Substitutions in a minibinder against an Elysia eL8/eL30/eS12/Gadd45 domain protein

The surface this binder covers is mostly helical, with exposed nonpolar side chains bordered by charged ones. It belongs to a ribosomal protein eL8/eL30/eS12/Gadd45 domain-containing protein from Elysia. All structures here are computed rather than measured, so read every effect on binding as a prediction.

Target sequence: MPLPETMGPENQVDSRYLKAMGINLLTCIKQAHRKRHLICGMTACAEQLKRDPETVMMCILPEDSGNVAANIHQMLIEAFCRENFVPILKTTEPHKMDTLINKLNDKKDVDASCILLQNAKLGPSKQDEALCKFYNDMMSNPHPMPYLTLPD

Starting binder, 74 residues: ERSELFSGFFTEEEWEELKKQVKKSYEFFKILFPDKDEDDVDDIVEALLGFLLPSGNFPEFKRLIRENIREKKQ

Structure prediction before any mutation:
């Protein structure tokens, strides 16, 4: 039995698009890690942004939900990125980023509260280009908050 | 001391909490504000607020500081 009238076709299309972009983001992060242009951790990210913000393709900030110090640090990074025209992407369900980053680094307790995707030396992948297009599309909103959720 | 630009933005308790956060995370703030004297916490706090003011997240920042004070009093 169909229930499309209660949810609307646009909601289903938007949900499918956001899920596809979450998978695309996962691919971008894995590619950046393999090619050594993934930076993880609040301190390391701040150092790179201060040194050369133009090398950063996108700054990823997992949504904070109760750690005041991390929230303050993320707000500073966000303000710094805005001042230097570095794109910012926020992710929901921050445990998914924690899991991914710790798996990629084969470690526990790697700081995943701030992640940088640096510009690839050989140019952006198709997944990088799709991610940047998603960002630009979301920034055309009156209240621009580009959010994604990583897949399981 | 505090800049007159930010006078009235925070209660005295909130200012002290902000200074505590800067002290706890000094290496992080030193990266962002390397020109500031590391012994002058007030100057670093002013630079931080100068970054936050145009961001549009200032009310949320105030809320986070107040919540941290409340949690420490429990």
């Amino acid at each position: 039995m169909p229930l499309p009238e209660t949810m609307g076709p646009e909601n289903q299309v938007d949900s499918r698009y956001l899920k596809a972009m979450g998978i695309n983001l996962l691919t971008c992060i894995k590619q950046a890690h393999r090619k050594r242009h993934l930076i993880c951790g609040m301190t390391a990210c701040a150092e790179q942004l201060k040194r050369d913000p133009e090398t950063v393709m996108m700054c990823i900030l997992p949504e904070d939900s109760g750690n005041v110090a991390a929230n303050i640090h993320q707000m500073l990074i966000e303000a710094f990125c805005r001042e230097n025209f570095v794109p910012i992407l926020k992710t929901t369900e921050p445990h998914k980023m924690d899991t991914l980053i710790n798996k990629l680094n084969d470690k526990k307790d790697v700081d995943a509260s701030c992640i940088l995707l640096q510009n690839a030396k050989l140019g952006p992948s198709k997944q990088d280009e799709a991610l940047c297009k998603f960002y630009n599309d979301m920034m055309s909103n009156p209240h621009p908050m580009p959010y994604l959720t990583l897949p399981d | 001391e505090r800049s007159e630009l930010f006078s009235g933005f925070f209660t005295e308790e909130e200012w002290e909490e902000l200074k505590k956060q800067v002290k706890k995370s000094y290496e992080f703030f030193k990266i962002l504000f390397p020109d500031k004297d590391e012994d002058d916490v007030d100057d670093i706090v002013e630079a931080l607020l100068g970054f936050l003011l145009p961001s549009g997240n200032f009310p949320e920042f105030k809320r986070l500081i107040r919540e941290n004070i409340r949690e420490k009093k429990q």

On the target, one helix presents Ile72, His73, Met75, Leu76, Ile77, Ala79, Phe80, Arg82 and Glu83, and another contributes Met42, Thr43, Ala46, Glu47 and Lys50. The binder meets them with helices 2, 3 and 4. Every substitution is in the binder, and each candidate is built from and compared with the current lead, initially the starting design.

The first candidate is F29I/L32E, in helix 2, where both old residues touch the target's Leu76. The predicted effect on binding is a large reduction, and no reliable pose emerges. Putting a carboxylate against a leucine is a plausible cost, but the two changes cannot be separated here.

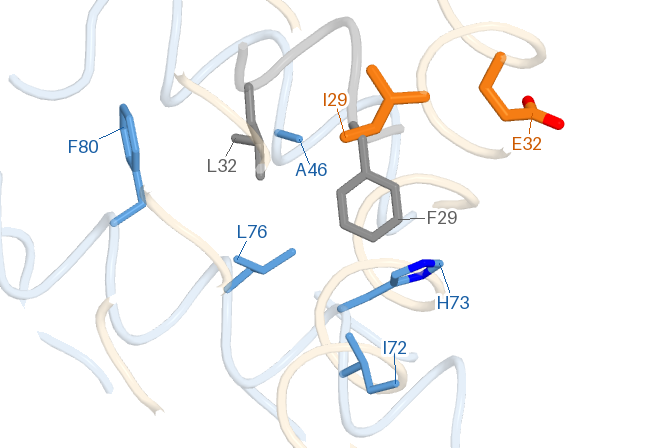
L32E and F29I laid onto the earlier pose near target Ala46, Leu76 and Phe80, with old side chains gray, new ones orange and target residues blue. Each close-up shows one of several predicted models, with close polar atoms joined by dashes; the description keeps to bonds found in a majority of the models.

Next comes F28S/L32Y/E60I. The binder's Phe28 touches target Met42, Ala46, His73, Leu76 and Ile77, while its Leu32 meets Leu76 and its Glu60, in helix 4, meets Met75. The combination is predicted to be unfavorable for binding, and its placement is uncertain. Serine would leave most of the ring's space empty, though the other changes may contribute.

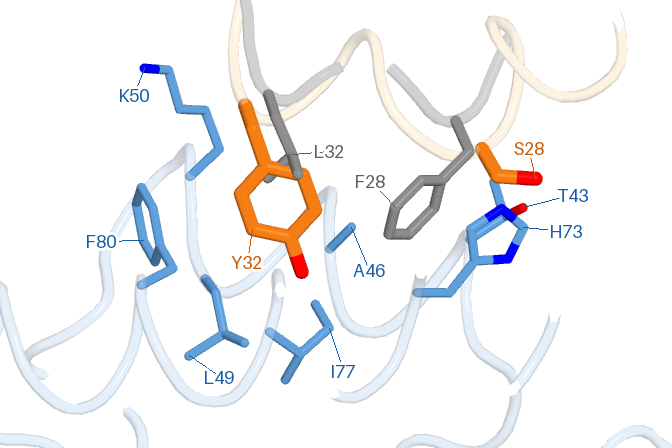
F28S and L32Y laid onto the earlier pose near target Ala46, His73, Ile77 and Phe80.

F28Y adds only a hydroxyl to the ring that bridges the two target helices. When it is modeled, the complex is strongly destabilized, with no dependable pose. The pocket may have trouble accommodating the extra polar group.

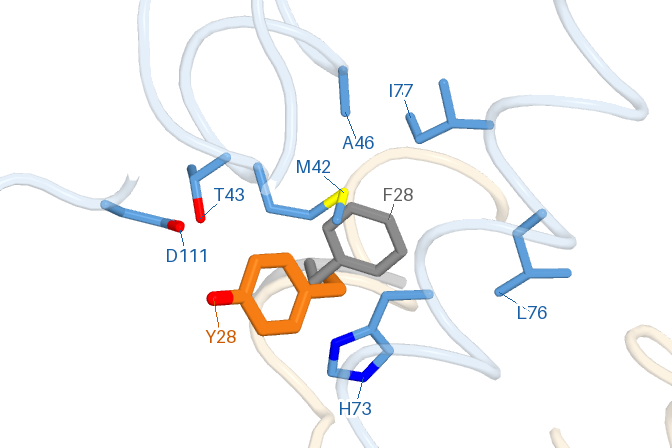
F28Y with target Met42, Ala46, His73, Leu76 and Ile77.

F28N/F29I/L64F replaces that same ring, its neighbor on target Leu76, and a helix 4 leucine touching target Asn71 and Met75. This variant is predicted to bind far more weakly than the current lead and cannot be placed with confidence. A small amide seems ill suited to a nonpolar pocket, although no single change is isolated.

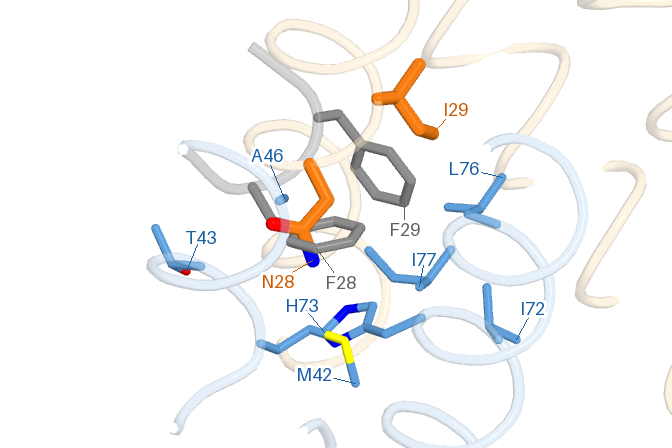
F28N and F29I with target Met42, Ala46, Ile72, Leu76 and Ile77.

F29V shrinks a helix 2 residue that rests on target Leu76. Predicted affinity is essentially unaltered, and the current lead stays. Valine only grazes Leu76, while small gains and losses occur elsewhere, such as the binder's Leu32 reaching target Phe80. An aromatic ring appears dispensable at position 29.

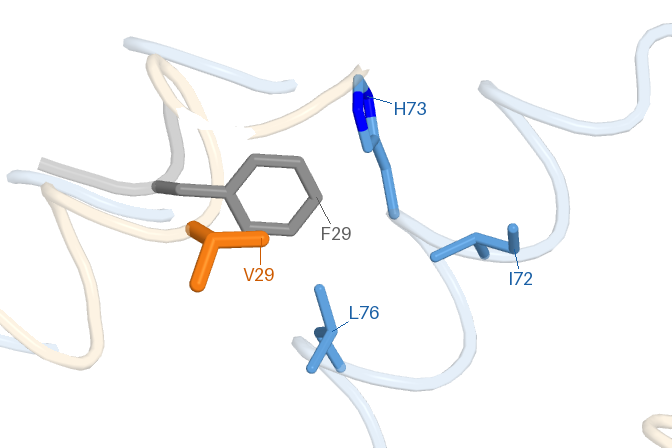
F29V with target Ile72, His73 and Leu76.

F28R puts a long, charged side chain in place of the ring lying against target Met42, Leu76 and Ile77. The computed effect on binding is a reduction, without a trustworthy pose. Burying a charge among those side chains would probably be costly.

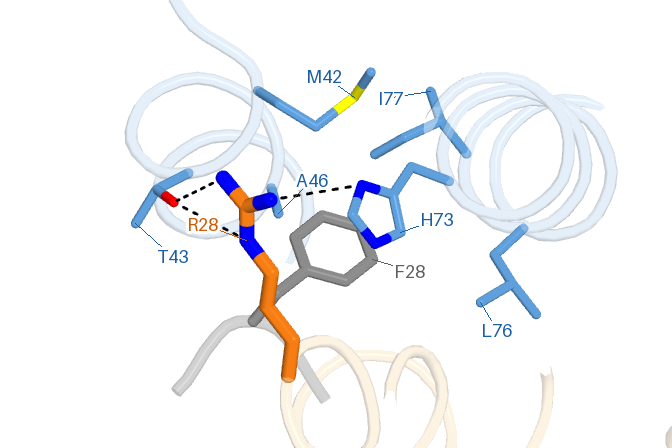
F28R with target Met42, Ala46, His73, Leu76 and Ile77.

F28Q/L52D/S55T changes the pocket ring and two helix 3 residues: Leu52, on target Met75 and Leu76, and Ser55, which has a backbone hydrogen bond with target Arg82. The set is predicted to be very unfavorable for binding, and no clear pose results. Two nonpolar contact residues become polar at once, and either could be responsible.

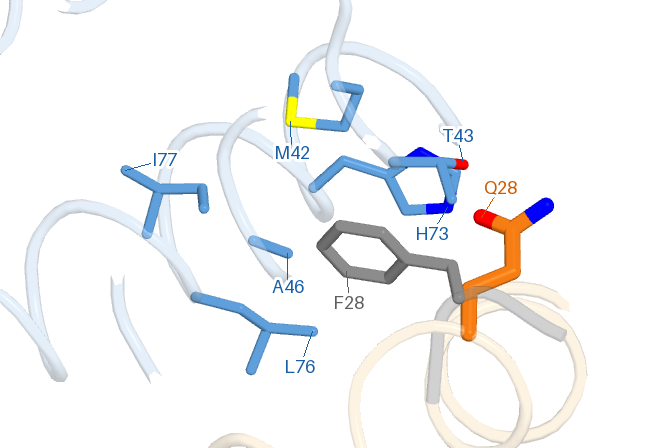
F28Q with target Met42, Ala46, His73, Leu76 and Ile77.

F28H swaps the phenyl ring between the target helices for an imidazole. In the model the complex is greatly destabilized, and the binder has no settled position. A flat ring alone seems insufficient, since histidine is smaller and more polar than phenylalanine.

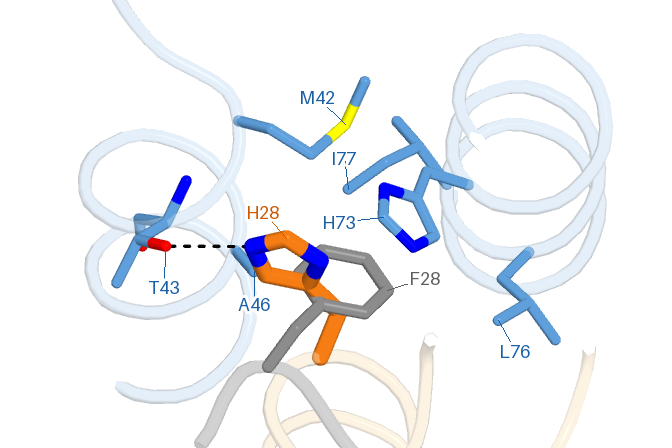
F28H with target Met42, Ala46, His73, Leu76 and Ile77.

L52F enlarges the helix 3 residue touching target Met75 and Leu76. This variant is a stronger predicted binder and becomes the current lead. Phe52 lies against Met75 and the pose shifts, bringing the binder's Leu32 onto target Ala46 and Ile77 while its Gln21 and Ser25 lose packing contacts. The ring may help by reseating the binder as well as by covering the methionine.

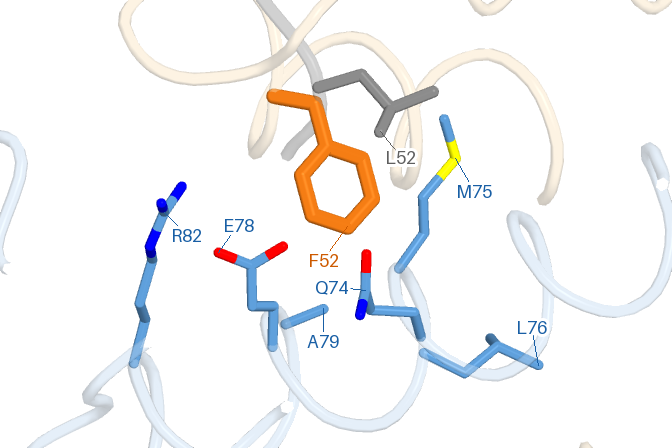
L52F, with the old binder laid onto the new pose, near target Met75, Leu76 and Ala79.

L32F/F51L/P54S follows. The binder's Leu32 now touches target Ala46, Leu76, Ile77 and Phe80; in helix 3, its Phe51 touches Ala79, Arg82 and Glu83, and its Pro54 has no steady partner. Predicted affinity is improved, and all three substitutions are carried forward. The pose shifts again. Phe32 keeps the leucine's partners and adds a backbone hydrogen bond with target Lys50, Leu51 retains Ala79 and Glu83, and Ser54 hydrogen-bonds to Glu83. Fuller packing and the new polar contacts could each contribute.

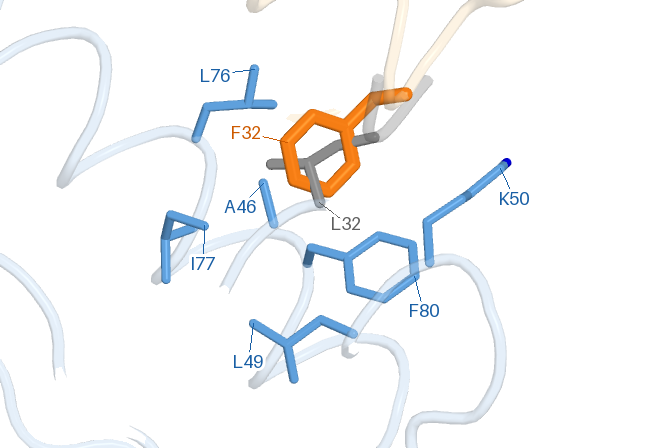
L32F with target Ala46, Lys50, Leu76, Ile77 and Phe80.

F28Y/P34L alters the pocket ring together with a loop proline that only brushes target Lys50. The expected effect on binding, judged against the current lead, is a reduction. Tyr28 hydrogen-bonds to the backbone of target His73 but loses Ile77, and Leu34 finds no steady partner. As tyrosine alone also fared poorly, the bond probably fails to repay disturbed packing, though the loop change may matter too.

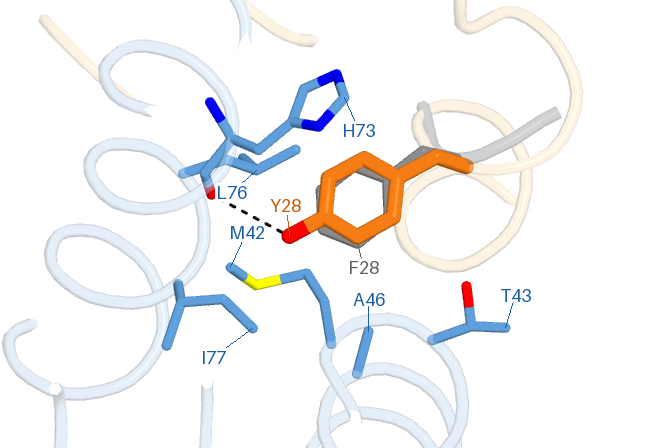
F28Y with target Met42, Ala46, His73, Leu76 and Ile77.

F32W/F61E/L64N changes the ring beside target Phe80 and two helix 4 residues: Phe61, on target Ile72 and Met75, and Leu64, on Asn71 and Ile72. It is computed to be unfavorable for binding. In a shifted pose, Trp32 keeps the packing partners but loses the backbone bond with Lys50, while Glu61 and Asn64 make no lasting contact. Lost nonpolar coverage by helix 4 is a likely cause, so tryptophan itself remains unjudged.

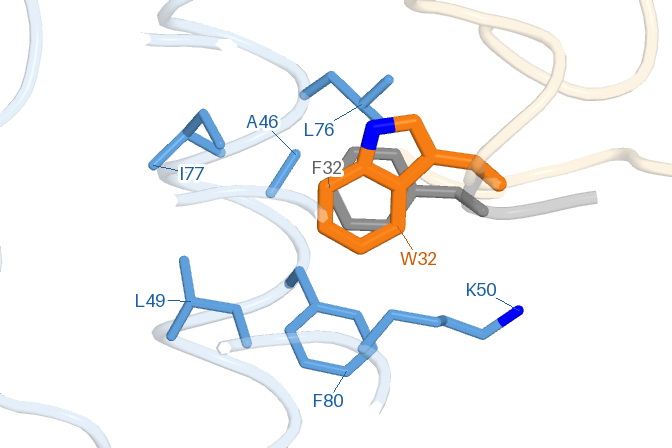
F32W with target Ala46, Lys50, Leu76, Ile77 and Phe80.

F28T places a short, branched side chain where the ring reaches from target Met42 to Ile77. The modeled complex is strongly destabilized. Thr28 touches only His73, which suggests that it is too short to fill the pocket.

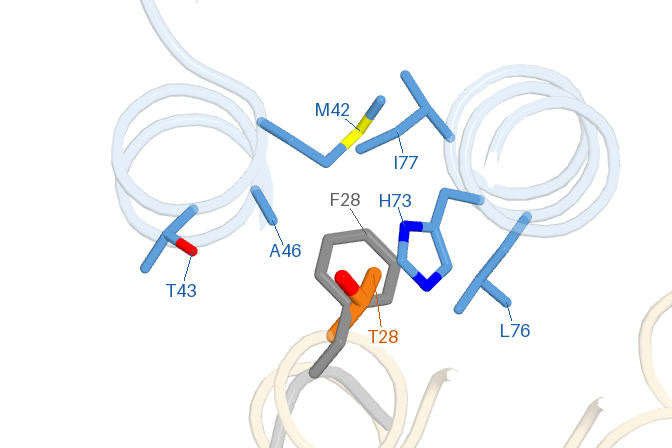
F28T with target Met42, Ala46, His73, Leu76 and Ile77.

F32E replaces the ring on target Ala46, Leu76, Ile77 and Phe80 with an acid. The variant is predicted to be a much weaker binder, with no credible pose. Although target Lys50 is nearby, the site seems too nonpolar for a carboxylate, which also fits the earlier F29I/L32E result.

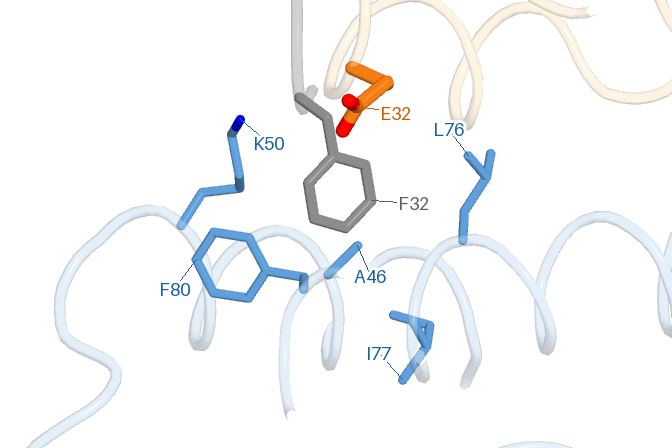
F32E with target Ala46, Lys50, Leu76, Ile77 and Phe80.

F52N changes the helix 3 ring that by now covers target Met75, Leu76 and Ala79. Predicted affinity is compromised. Asn52 makes only faint contact with Met75 and Ala79, and the binder's Asn57 loses a hydrogen bond to the Met75 backbone. This patch appears to reward nonpolar bulk.

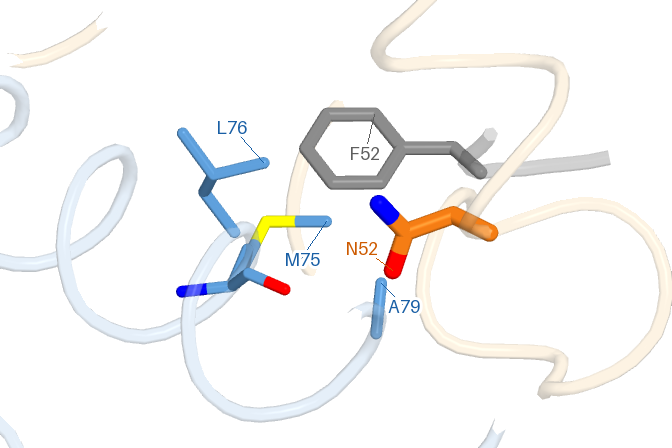
F52N with target Met75, Leu76 and Ala79.

F29I now appears alone, replacing a ring that touches target Ile72 and Leu76. The predicted effect on binding is an improvement, and this becomes the current lead. Ile29 keeps both partners. The binder's Phe61 and Ile65 gain target Val68, while its Gln21, Ser25 and Ile31 lose contacts. These trades do not clearly explain the gain, but the result warns against blaming every member of an unfavorable combination.

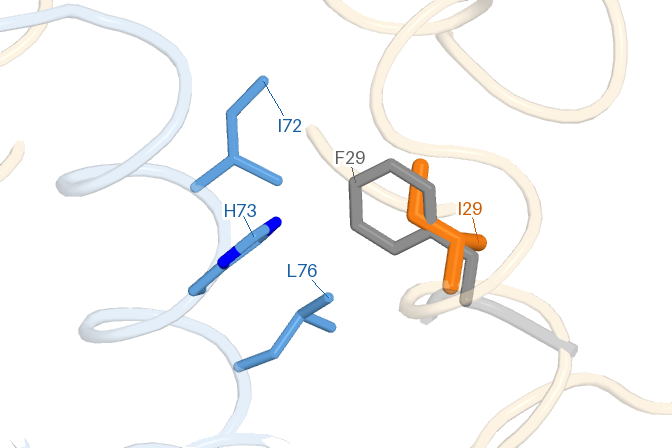
F29I with target Ile72, His73 and Leu76.

In Q21L/F52L/L53R, the binder's Gln21 in helix 2 starts on target Val68, its Phe52 on Ile72, Met75 and Leu76, and its Leu53 without a steady contact. The combination is predicted to be unfavorable for binding. The pose shifts: Leu21 meets Ile72, Leu52 keeps only Met75, Arg53 has no stable partner, and helix 4 loses its new Val68 contacts. Undoing L52F is a reasonable suspect, given that substitution's earlier effect alone.

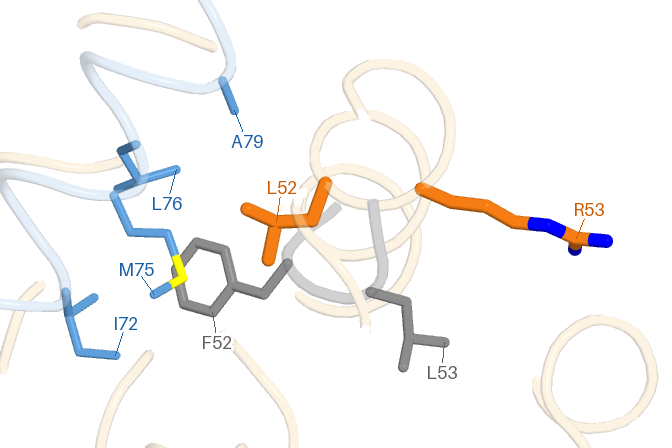
F52L and L53R with target Ile72, Met75, Leu76 and Ala79.

S25H/N57L changes a helix 2 serine that skims target Ala69, Ile72 and His73, and a helix 4 asparagine that touches target Met75 and hydrogen-bonds to Glu78. When it is modeled, the complex is stabilized, and both substitutions are kept. His25 packs against Ile72 and His73 and hydrogen-bonds to the latter. Leu57 lies against Glu78, Ala79 and Arg82, plausibly using the carbon-rich stems of the charged side chains. Either change could account for the gain.

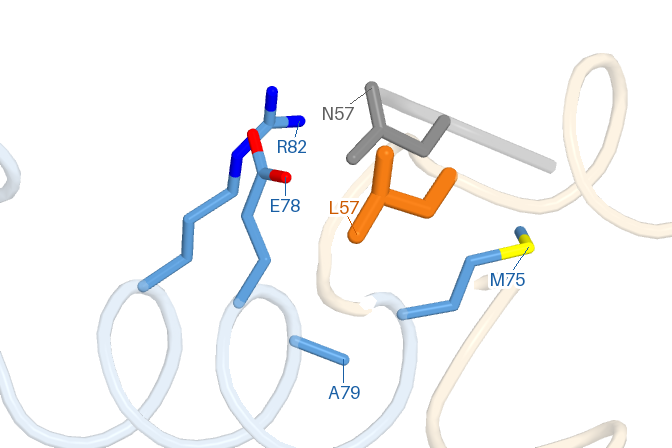
N57L, with the old binder laid onto the new pose, near target Met75, Glu78, Ala79 and Arg82.

That candidate is the best overall, carrying S25H/F29I/L32F/F51L/L52F/P54S/N57L. It is predicted to bind far better than the starting design, with a confidently modeled interface.

Final binder: ERSELFSGFFTEEEWEELKKQVKKHYEFIKIFFPDKDEDDVDDIVEALLGLFLSSGLFPEFKRLIRENIREKKQ

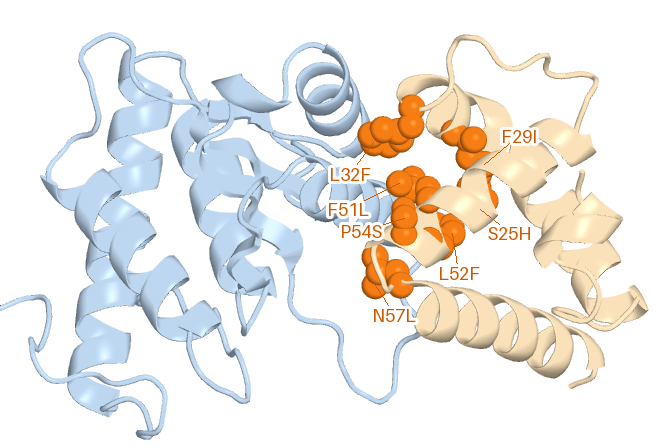
The whole final complex, target pale blue and binder pale orange, with side chains that differ from the start as orange spheres.

For this target, the predictions favor a nonpolar core around its Leu76. The clearest preference is phenylalanine at binder position 28, between the target helices, where every candidate with a replacement fares worse, even with tyrosine. They also favor phenylalanine at 52, over target Met75, Leu76 and Ala79, and a large nonpolar residue at 32, toward target Phe80. Isoleucine suits 29, and the binder's Phe61 and Leu64 appear worth keeping over target Ile72 and Met75.

At the rim, the favored design pairs binder His25 with target His73, binder Leu51 and Ser54 with target Glu83, and binder Leu57 with target Glu78, Ala79 and Arg82, although these substitutions were only assessed in combinations. The predictions favor keeping hydrogen-bonding side chains at these edges and avoiding small, polar or charged ones at positions 28, 32 and 52.